# Reading a nanobody interface on a bacterial nucleotidyltransferase domain

The target, a bacterial nucleotidyltransferase domain-containing protein: MEIIEVEKVDEDLLDQIKEIIVSSINPQKIILFGSHAYGNPHKGSDIDILVVVDQLYGSRREMRIKIRRLLRKYLIAKDIIIATVEDLEEWKNVPQAFLTQIIEKGRVLYER

The starting nanobody: QVQLQESGGGSVQAGGSLKLSCAASGRTDDVHLMGWFRQAPGQDREFVATIIRAGYSYYADSVKGRFTISRDNAKNTGYLQMNSLKPEDTAVYYCAADDDWGGYPNGNYKYWGQGTQVTVSS

A model of the two together, with the target as the first chain:
């Protein structure tokens, strides 16, 4: 497997990551958050991604592991979070909730 | 498997400050959620604050504005800065962590520390 050094998180990388996740997981939504979405990222910064699904396919841990493995060729630290549409609905009116903060501050890479 | 070790507890006068630390060891790459809970004698355990790996945080109303949670992912360590302490903040403070979360501040955490005593005298 070819390892890809990541110098910068650019649009081509984000499109590739989106395509891989969509084709494997069929999510409802993918959101980039954290420093790469609106912060001031540095070379060692995690790429932080929320994957929203209609329902879990197994456990959140199993889904995180699957996605991390699909993306392992990219040499960058990855923070993958799984949520359901129901999770987003439950927390939508709580401004401080993590999912609400991610939706508000993040960047939508994919939505069907 | 993750082990958590709290430190920084002690006694202070009302209005004072303390900073708690929680060092994580073991399988720390999977520590996505780090939180603090507290329990006073004869009371249920109470959620205090939690933080995810990306740095977003959530606080109980009773501590909002006075406490600040943070983490250093390189050191696998979480912190709770407690300012403007009140006698009602007296409790054993527990660090907790989880490798999964559903957006719940008071959810079941998989890993727990042994606790550190905080005593605030009037």
């Amino acid at each position: 497997m070819e390892i890809i050094e990541v110098e910068k998180v650019d649009e081509d990388l984000l499109d590739q990551i989106k395509e891989i996740i969509v084709s494997s997981i069929n999510p409802q939504k993918i959101i980039l958050f954290g420093s790469h979405a609106y912060g001031n990222p540095h070379k060692g910064s995690d790429i932080d991604i929320l994957v929203v699904v209609d329902q879990l396919y197994g456990s959140r841990r199993e889904m995180r592991i699957k996605i991390r493995r699909l993306l392992r060729k990219y040499l960058i630290a990855k923070d993958i979070i799984i949520a359901t549409v129901e999770d987003l609905e439950e927390w939508k009116n709580v401004p401080q909730a993590f999912l609400t903060q991610i939706i508000e501050k993040g960047r939508v890479l994919y939505e069907r | 498997q993750v082990q958590l070790q709290e430190s920084g507890g002690g006694s202070v006068q009302a209005g004072g400050s303390l900073k708690l630390s929680c060092a994580a060891s073991g399988r720390t790459d999977d520590v996505h959620l780090m939180g603090w809970f507290r329990q006073a004698p004869g009371q249920d355990r109470e959620f205090v604050a939690t933080i995810i790996r990306a740095g977003y945080s959530y606080y109980a109303d009773s501590v909002k504005g006075r406490f600040t949670i943070s983490r250093d992912n390189a050191k696998n360590t979480g912190y709770l800065q407690m300012n403007s302490l009140k006698p009602e903040d007296t409790a054993v403070y527990y660090c907790a962590a989880d490798d999964d979360w559903g957006g719940y501040p008071n959810g079941n955490y998989k890993y727990w520390g042994q606790g550190t005593q905080v005593t605030v005298s009037s």

The site combines a basic helical patch (Arg60, Arg61, Arg64), acidic residues (Asp46, Asp48, Asp79, Asp87) and a largely nonpolar surface (Phe33, Ile81, Trp91, Phe98, Leu99). The nanobody approaches it with its three binding loops, CDR1, CDR2 and CDR3. Numbering runs sequentially along each chain, without an antibody scheme.

All structures and binding outcomes here are computer predictions, not measurements. Each step modifies the parent sequence, the best design so far, and is compared with it. Substituted residues always belong to the binder, and their contact partners to the target.

## 1. Positions 57 and 58

Alanine in place of Ser57 and asparagine in place of Tyr58 give a predicted gain, and both are carried forward. In CDR2, Tyr58 rests against target Gln96 and Phe98. Asparagine keeps the Phe98 contact and hydrogen bonds to Gln101 and the Gln96 backbone, while position 57 gives up its backbone bond to Gln101. An amide plausibly suits this polar edge, though neither substitution is tested alone.

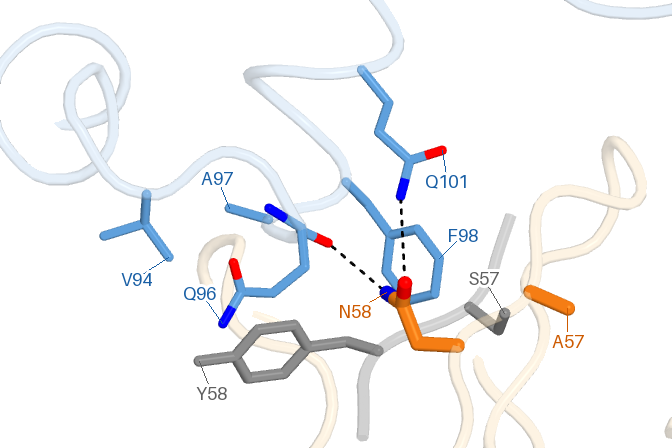
Asn58 and Ala57 near target Gln96, Phe98 and Gln101, with old side chains gray, new ones orange and target residues blue. The close-ups each come from a single predicted structure, whose polar contacts are dashed; some don't hold up in repeat predictions, and the text doesn't count them.

## 2. Positions 29, 32 and 33

Serine in place of Asp29, leucine in place of His32 and isoleucine in place of Leu33 are favored by the calculation, and all enter the parent sequence. In CDR1, Ser29 now brushes target Arg64, and Ile33 preserves the contact with Phe98. Leu32 still lies against Arg64 but lacks histidine's hydrogen bond to it and contact with Ile81. These contacts do not readily explain the gain.

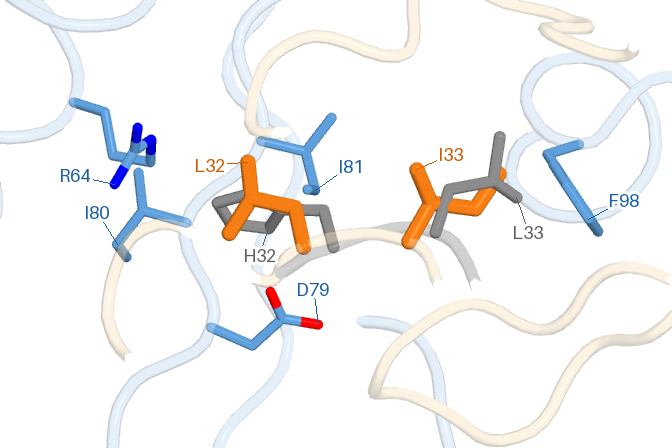
Leu32 and Ile33 with target Arg64, Ile81 and Phe98.

## 3. Positions 100 and 104

Lysine in place of Asp100 and glycine in place of Tyr104 bring a large predicted loss. The model cannot place this variant reliably. In the parent's CDR3, Asp100 forms a salt bridge with target Arg60, and Tyr104 leans on Trp91. Reversing the charge beside an arginine and removing an aromatic ring could each be costly.

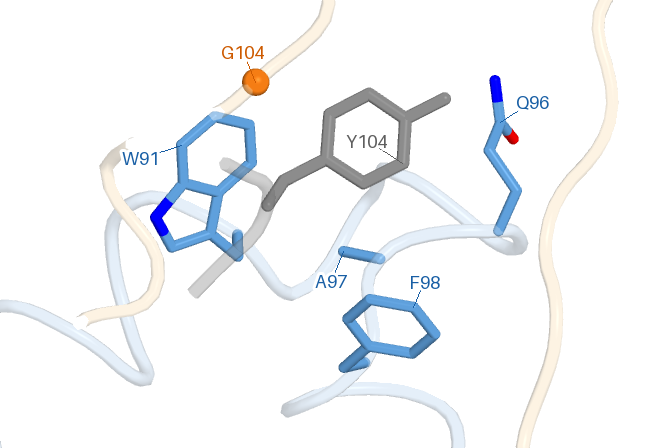
Glycine in place of Tyr104 near target Trp91 and Phe98, with the variant laid onto the parent's pose.

## 4. Positions 56 and 100

The calculation strongly disfavors alanine in place of Tyr56 with leucine in place of Asp100. No dependable pose emerges. Tyr56 nestles among target Phe33, Tyr38, Phe98, Gln101 and Ile102, hydrogen bonding to Tyr38 and the Gly34 backbone. A methyl group cannot fill that space, and leucine cannot pair with Arg60.

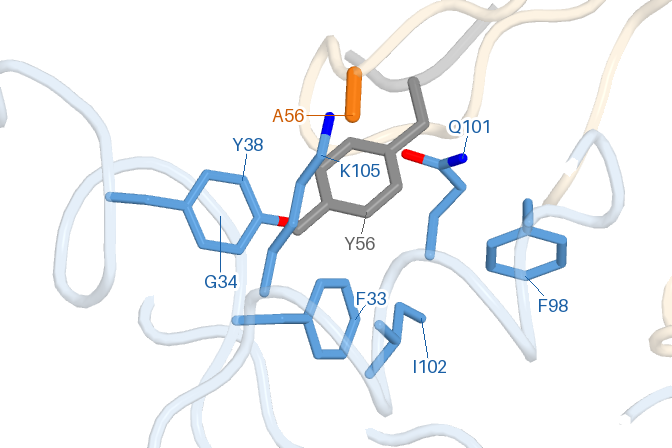
Alanine in place of Tyr56 among target Phe33, Gly34, Tyr38, Phe98 and Ile102.

## 5. Positions 32 and 53

Tryptophan in place of Leu32 and histidine in place of Arg53 produce a large predicted loss. Trp32 leaves target Arg64 to contact Ile81 and hydrogen bond to Asp79. In CDR2, Arg53 bridges to Asp46 and lies along Asp79, whereas the shorter, mostly neutral histidine only grazes them. Binder Asp30 also loses its salt bridge to Arg64, so weaker charge pairing may outweigh the new contacts.

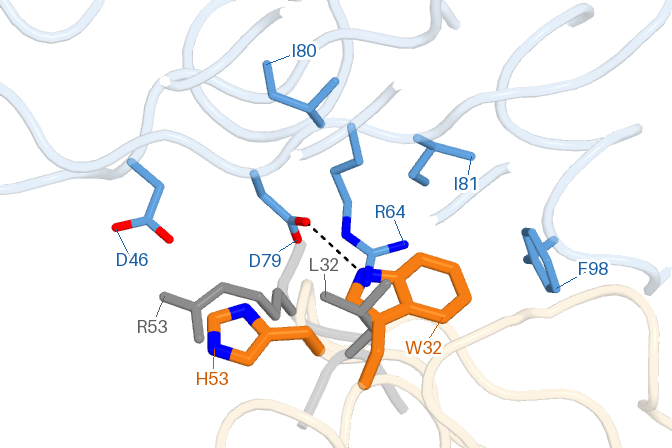
Trp32 and His53 with target Asp46, Arg64, Asp79 and Ile81.

## 6. Positions 30 and 100

With serine in place of Asp30 and threonine in place of Asp100, the design is heavily disfavored by the calculation. Its placement becomes uncertain. The parent's Asp30 pairs with target Arg61 and Arg64, and Asp100 with Arg60. Hydroxyl groups can hydrogen bond, but they offer this basic patch no countercharge.

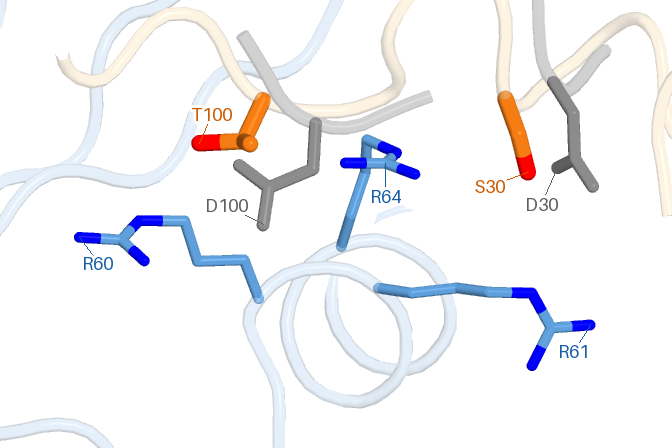
Ser30 and Thr100 with target Arg60, Arg61 and Arg64.

## 7. Positions 54 and 101

Threonine in place of Ala54 and tyrosine in place of Trp101 lead to a large predicted loss. The model settles on no trustworthy arrangement. Ala54 fits against target Phe33 and Asp48, where a branched side chain may be crowded. Trp101 covers Ile81, Phe98 and Leu99, a greasy surface that a smaller, hydroxyl-bearing ring may fill less well.

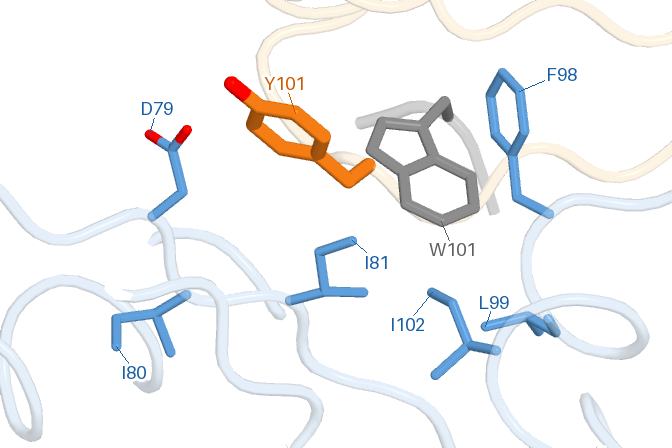
Tyrosine in place of Trp101 near target Ile81, Phe98 and Leu99.

## 8. Positions 53 and 102

Glycine in place of Arg53 together with aspartate in place of Gly102 is strongly disfavored by the calculation. The pose is again unresolved. Glycine has no side chain to reach target Asp46 or Asp79. Gly102 only skims Leu99, and aspartate would bring a charge to that nonpolar neighbor.

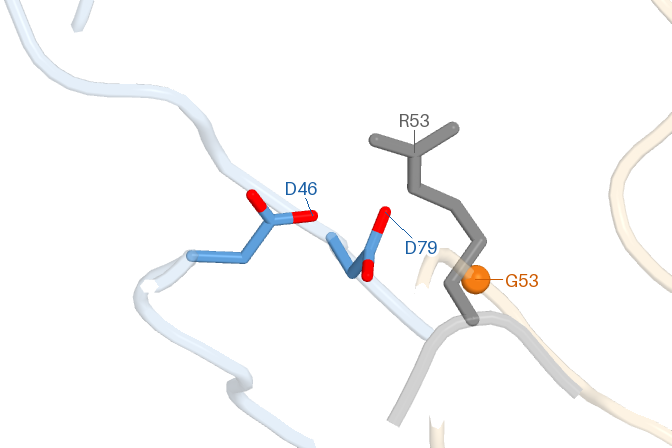
Glycine in place of Arg53 near target Asp46 and Asp79.

## 9. Positions 27 and 100

A large predicted loss follows lysine in place of Arg27 and leucine in place of Asp100. There is no reliable complex to inspect. Arg27 sits near the like-charged target Arg61, and lysine retains that charge. Removing the salt bridge to Arg60 is the more drastic change, but Asp100 is never replaced alone, so its responsibility remains an inference.

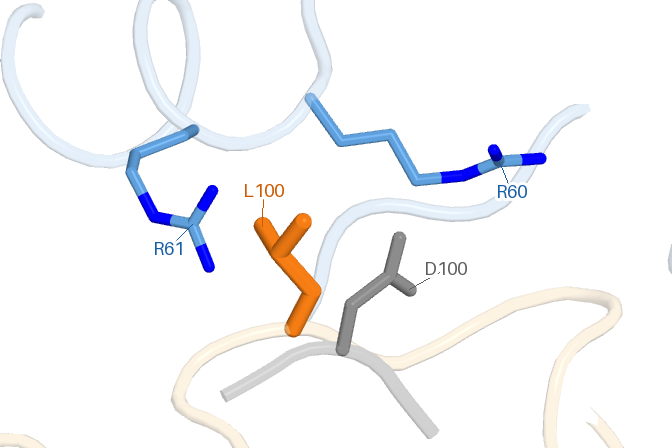
Leucine in place of Asp100 near target Arg60 and Arg61.

## 10. Positions 102 and 106

Leucine in place of Gly102 and serine in place of Asn106 yield a predicted gain, and the parent sequence takes both. Where glycine hardly reaches target Leu99, leucine fits against Leu99, Ala83, Asp87 and Arg60. Position 106 has no lasting contact before or after. Binder Tyr56 meanwhile loses Tyr38 and settles against Gly34. Filling vacant space at 102 is the likeliest explanation, although it is not isolated.

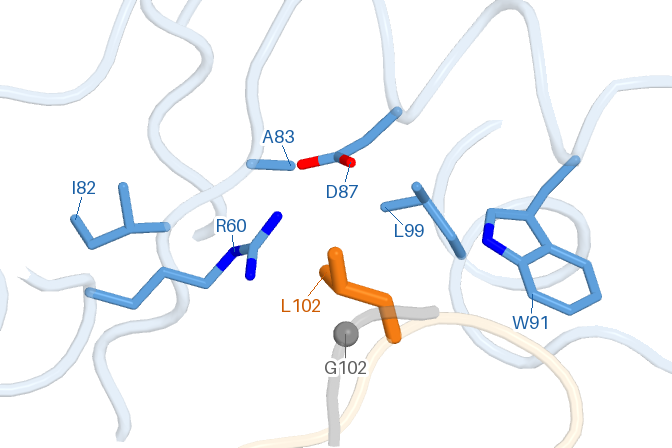
Leucine in place of Gly102 among target Arg60, Ala83, Asp87 and Leu99.

## 11. Positions 30, 53 and 103

Tyrosine in place of Asp30, tyrosine in place of Arg53 and aspartate in place of Gly103 are sharply disfavored by the calculation. The variant has no credible pose. The tyrosines remove the charges that pair with target Arg61, Arg64 and Asp46. Aspartate also puts a carboxylate where glycine lightly touches the ring of Trp91.

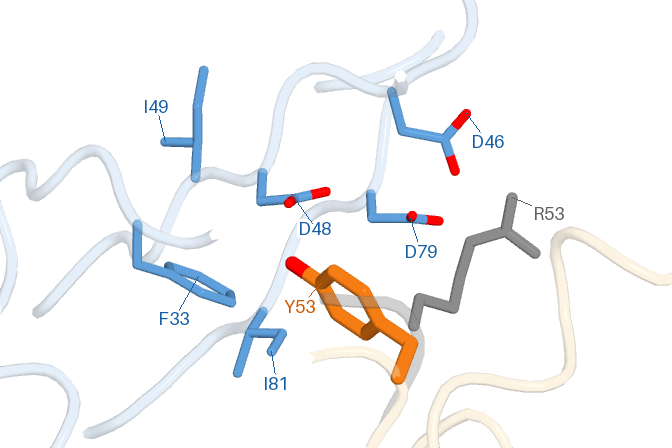
Tyrosine in place of Arg53 near target Phe33, Asp46, Asp48 and Asp79.

## 12. Positions 103 and 105

The calculation favors histidine in place of Gly103 with lysine in place of Pro105, and both are kept. Histidine turns a faint touch on target Trp91 into real packing, while lysine gives up proline's marginal contact with Phe98. Binder Trp101 trades Ile102 for Leu50 and Ala83, and Tyr104 gains Ala97, suggesting that CDR3 seats better. Binder Asp100 loses its salt bridge to Arg60, so that pairing appears dispensable here.

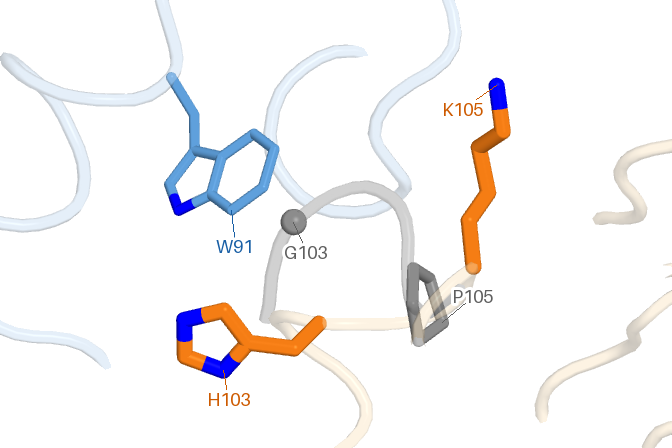
His103 and Lys105 with target Trp91, the old binder laid onto the new pose.

## 13. Positions 33, 50 and 104

Methionine in place of Ile33, leucine in place of Thr50 and serine in place of Tyr104 cause a large predicted loss. The model finds no convincing placement. All three parent residues, one from each loop, press on target Phe98, and Tyr104 also meets Ala97. Reshaping them together probably spoils the fit around that ring.

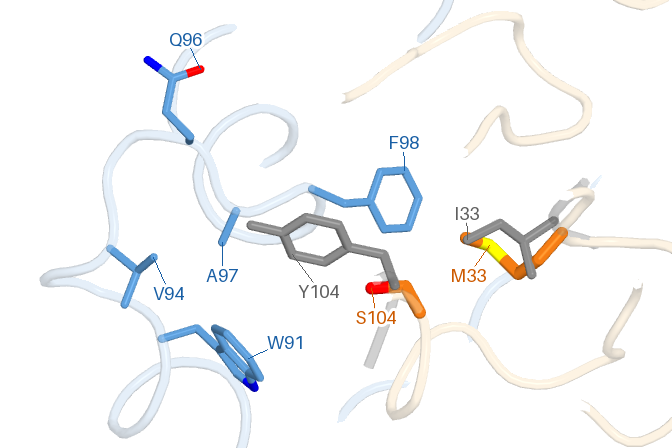
Ser104 and Met33 with target Trp91, Ala97 and Phe98.

## 14. Positions 101 and 102

Methionine in place of Trp101 and phenylalanine in place of Leu102 give a predicted loss. Methionine retains target Ile81, Phe98 and Leu99 and adds Ile102, but loses Leu50 and Ala83. Phe102 adds Arg60 and Trp91 to leucine's contacts with Asp87 and Leu99. Binder Ser29 loses a backbone hydrogen bond to Arg64. As in step 7, tryptophan's broad ring seems hard to replace.

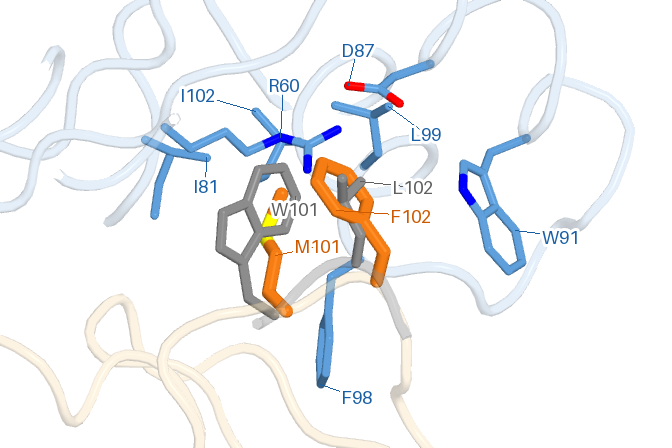
Met101 and Phe102 with target Ile81, Asp87, Trp91, Phe98 and Leu99.

## 15. Positions 32 and 57

Phenylalanine in place of Leu32 and phenylalanine in place of Ala57 are strongly disfavored by the calculation. Phe57 gains a backbone hydrogen bond to target Gln101, while Phe32, like Trp32 earlier, abandons Arg64 for Ile81. Binder Ser29 loses its bond to Arg64, and Arg53 shifts its salt bridge from Asp46 to Asp79. A bulky ring at 32 may dislodge its neighbors.

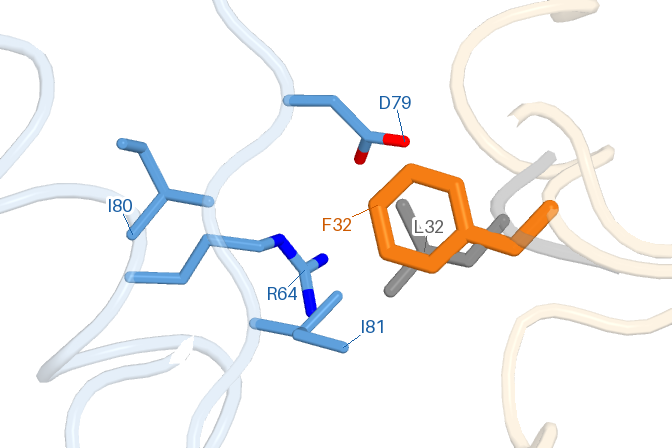
Phenylalanine in place of Leu32 near target Arg64, Asp79 and Ile81.

## 16. Positions 58 and 104

Phenylalanine in place of Asn58 and serine in place of Tyr104 leave the prediction essentially unchanged, and the parent sequence stays. Phe58 exchanges a hydrogen bond to target Gln96 and contact with Phe98 for packing on Val94, Gln96 and Ala97. Ser104 only grazes Trp91 and Phe98. Binder Tyr56 and Trp101 lose Phe98, but binder Tyr59 and Lys64 reach Gln96, and Asp99 pairs with Arg61. These changes may cancel, and Ser104 is evidently tolerable in this setting.

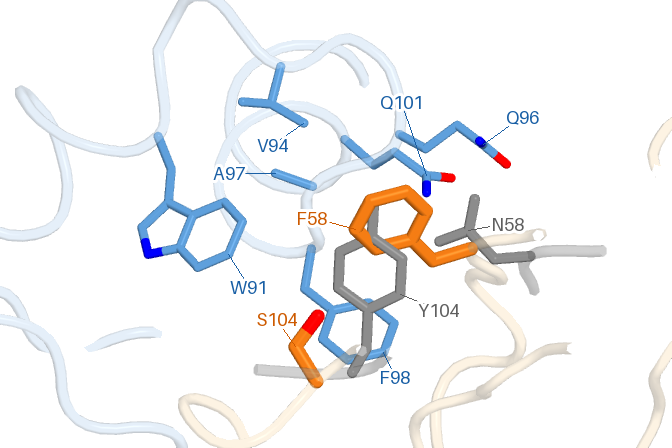
Phe58 and Ser104 with target Val94, Gln96, Ala97 and Phe98.

## 17. Positions 32 and 58

Aspartate in place of Leu32 and valine in place of Asn58 result in a large predicted loss. Asp32 forms a salt bridge with target Arg64, and binder Asp99 gains a backbone bond to it, but Ser29 and Asp30 lose their links to that arginine. The new bridge thus seems to displace existing interactions. Val58 keeps Phe98 but loses Gln96, which both asparagine and phenylalanine engage.

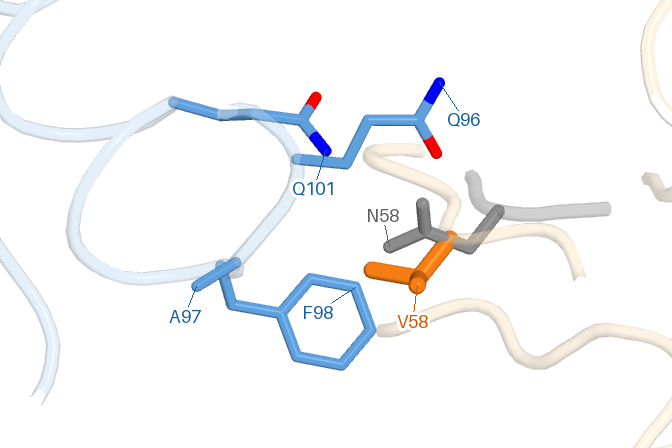
Valine in place of Asn58 near target Gln96, Phe98 and Gln101.

## What this target wants from a binder

The best design comes from step 12 and also carries the substitutions of steps 1, 2 and 10. The calculation favors it over the start by a wide margin and models its interface with confidence.

Its sequence: QVQLQESGGGSVQAGGSLKLSCAASGRTSDVLIMGWFRQAPGQDREFVATIIRAGYANYADSVKGRFTISRDNAKNTGYLQMNSLKPEDTAVYYCAADDDWLHYKSGNYKYWGQGTQVTVSS

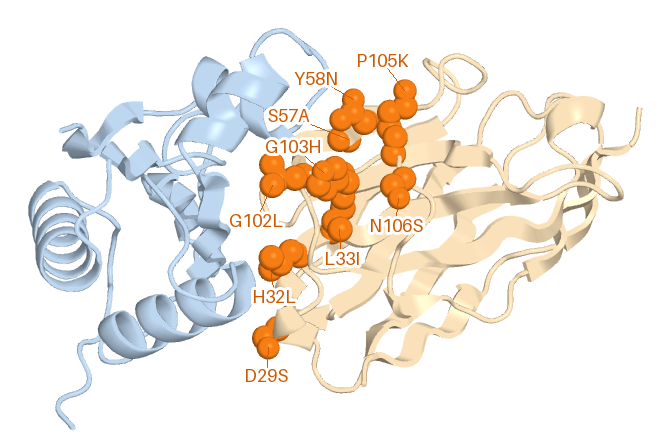
The final complex, with the target pale blue, the binder pale orange and side chains that differ from the start as orange spheres.

The predictions favor a close nonpolar fit around target Phe98, supplied by binder Ile33, Thr50, Ile52, Tyr56, Trp101 and Tyr104. Large aromatics appear best at 56 and 101, with leucine at 102 against target Leu99 and histidine at 103 against Trp91. Position 58 does well with a side chain that engages target Gln96, and a small alanine fits at 54.

Around this core, the favored designs match charges: binder Asp30 faces target Arg61 and Arg64, and binder Arg53 faces target Asp46. Asp100 is prudent to keep, since every variant replacing it fares poorly, although its salt bridge is absent from the final model.

The predictions argue against removing those charges, shrinking 56 or 101, placing a bulky aromatic or an acid at 32, adding acids at 102 or 103, and remodeling several neighbors of target Phe98 at once. Because every step combines substitutions, these preferences remain inferences to be tested singly.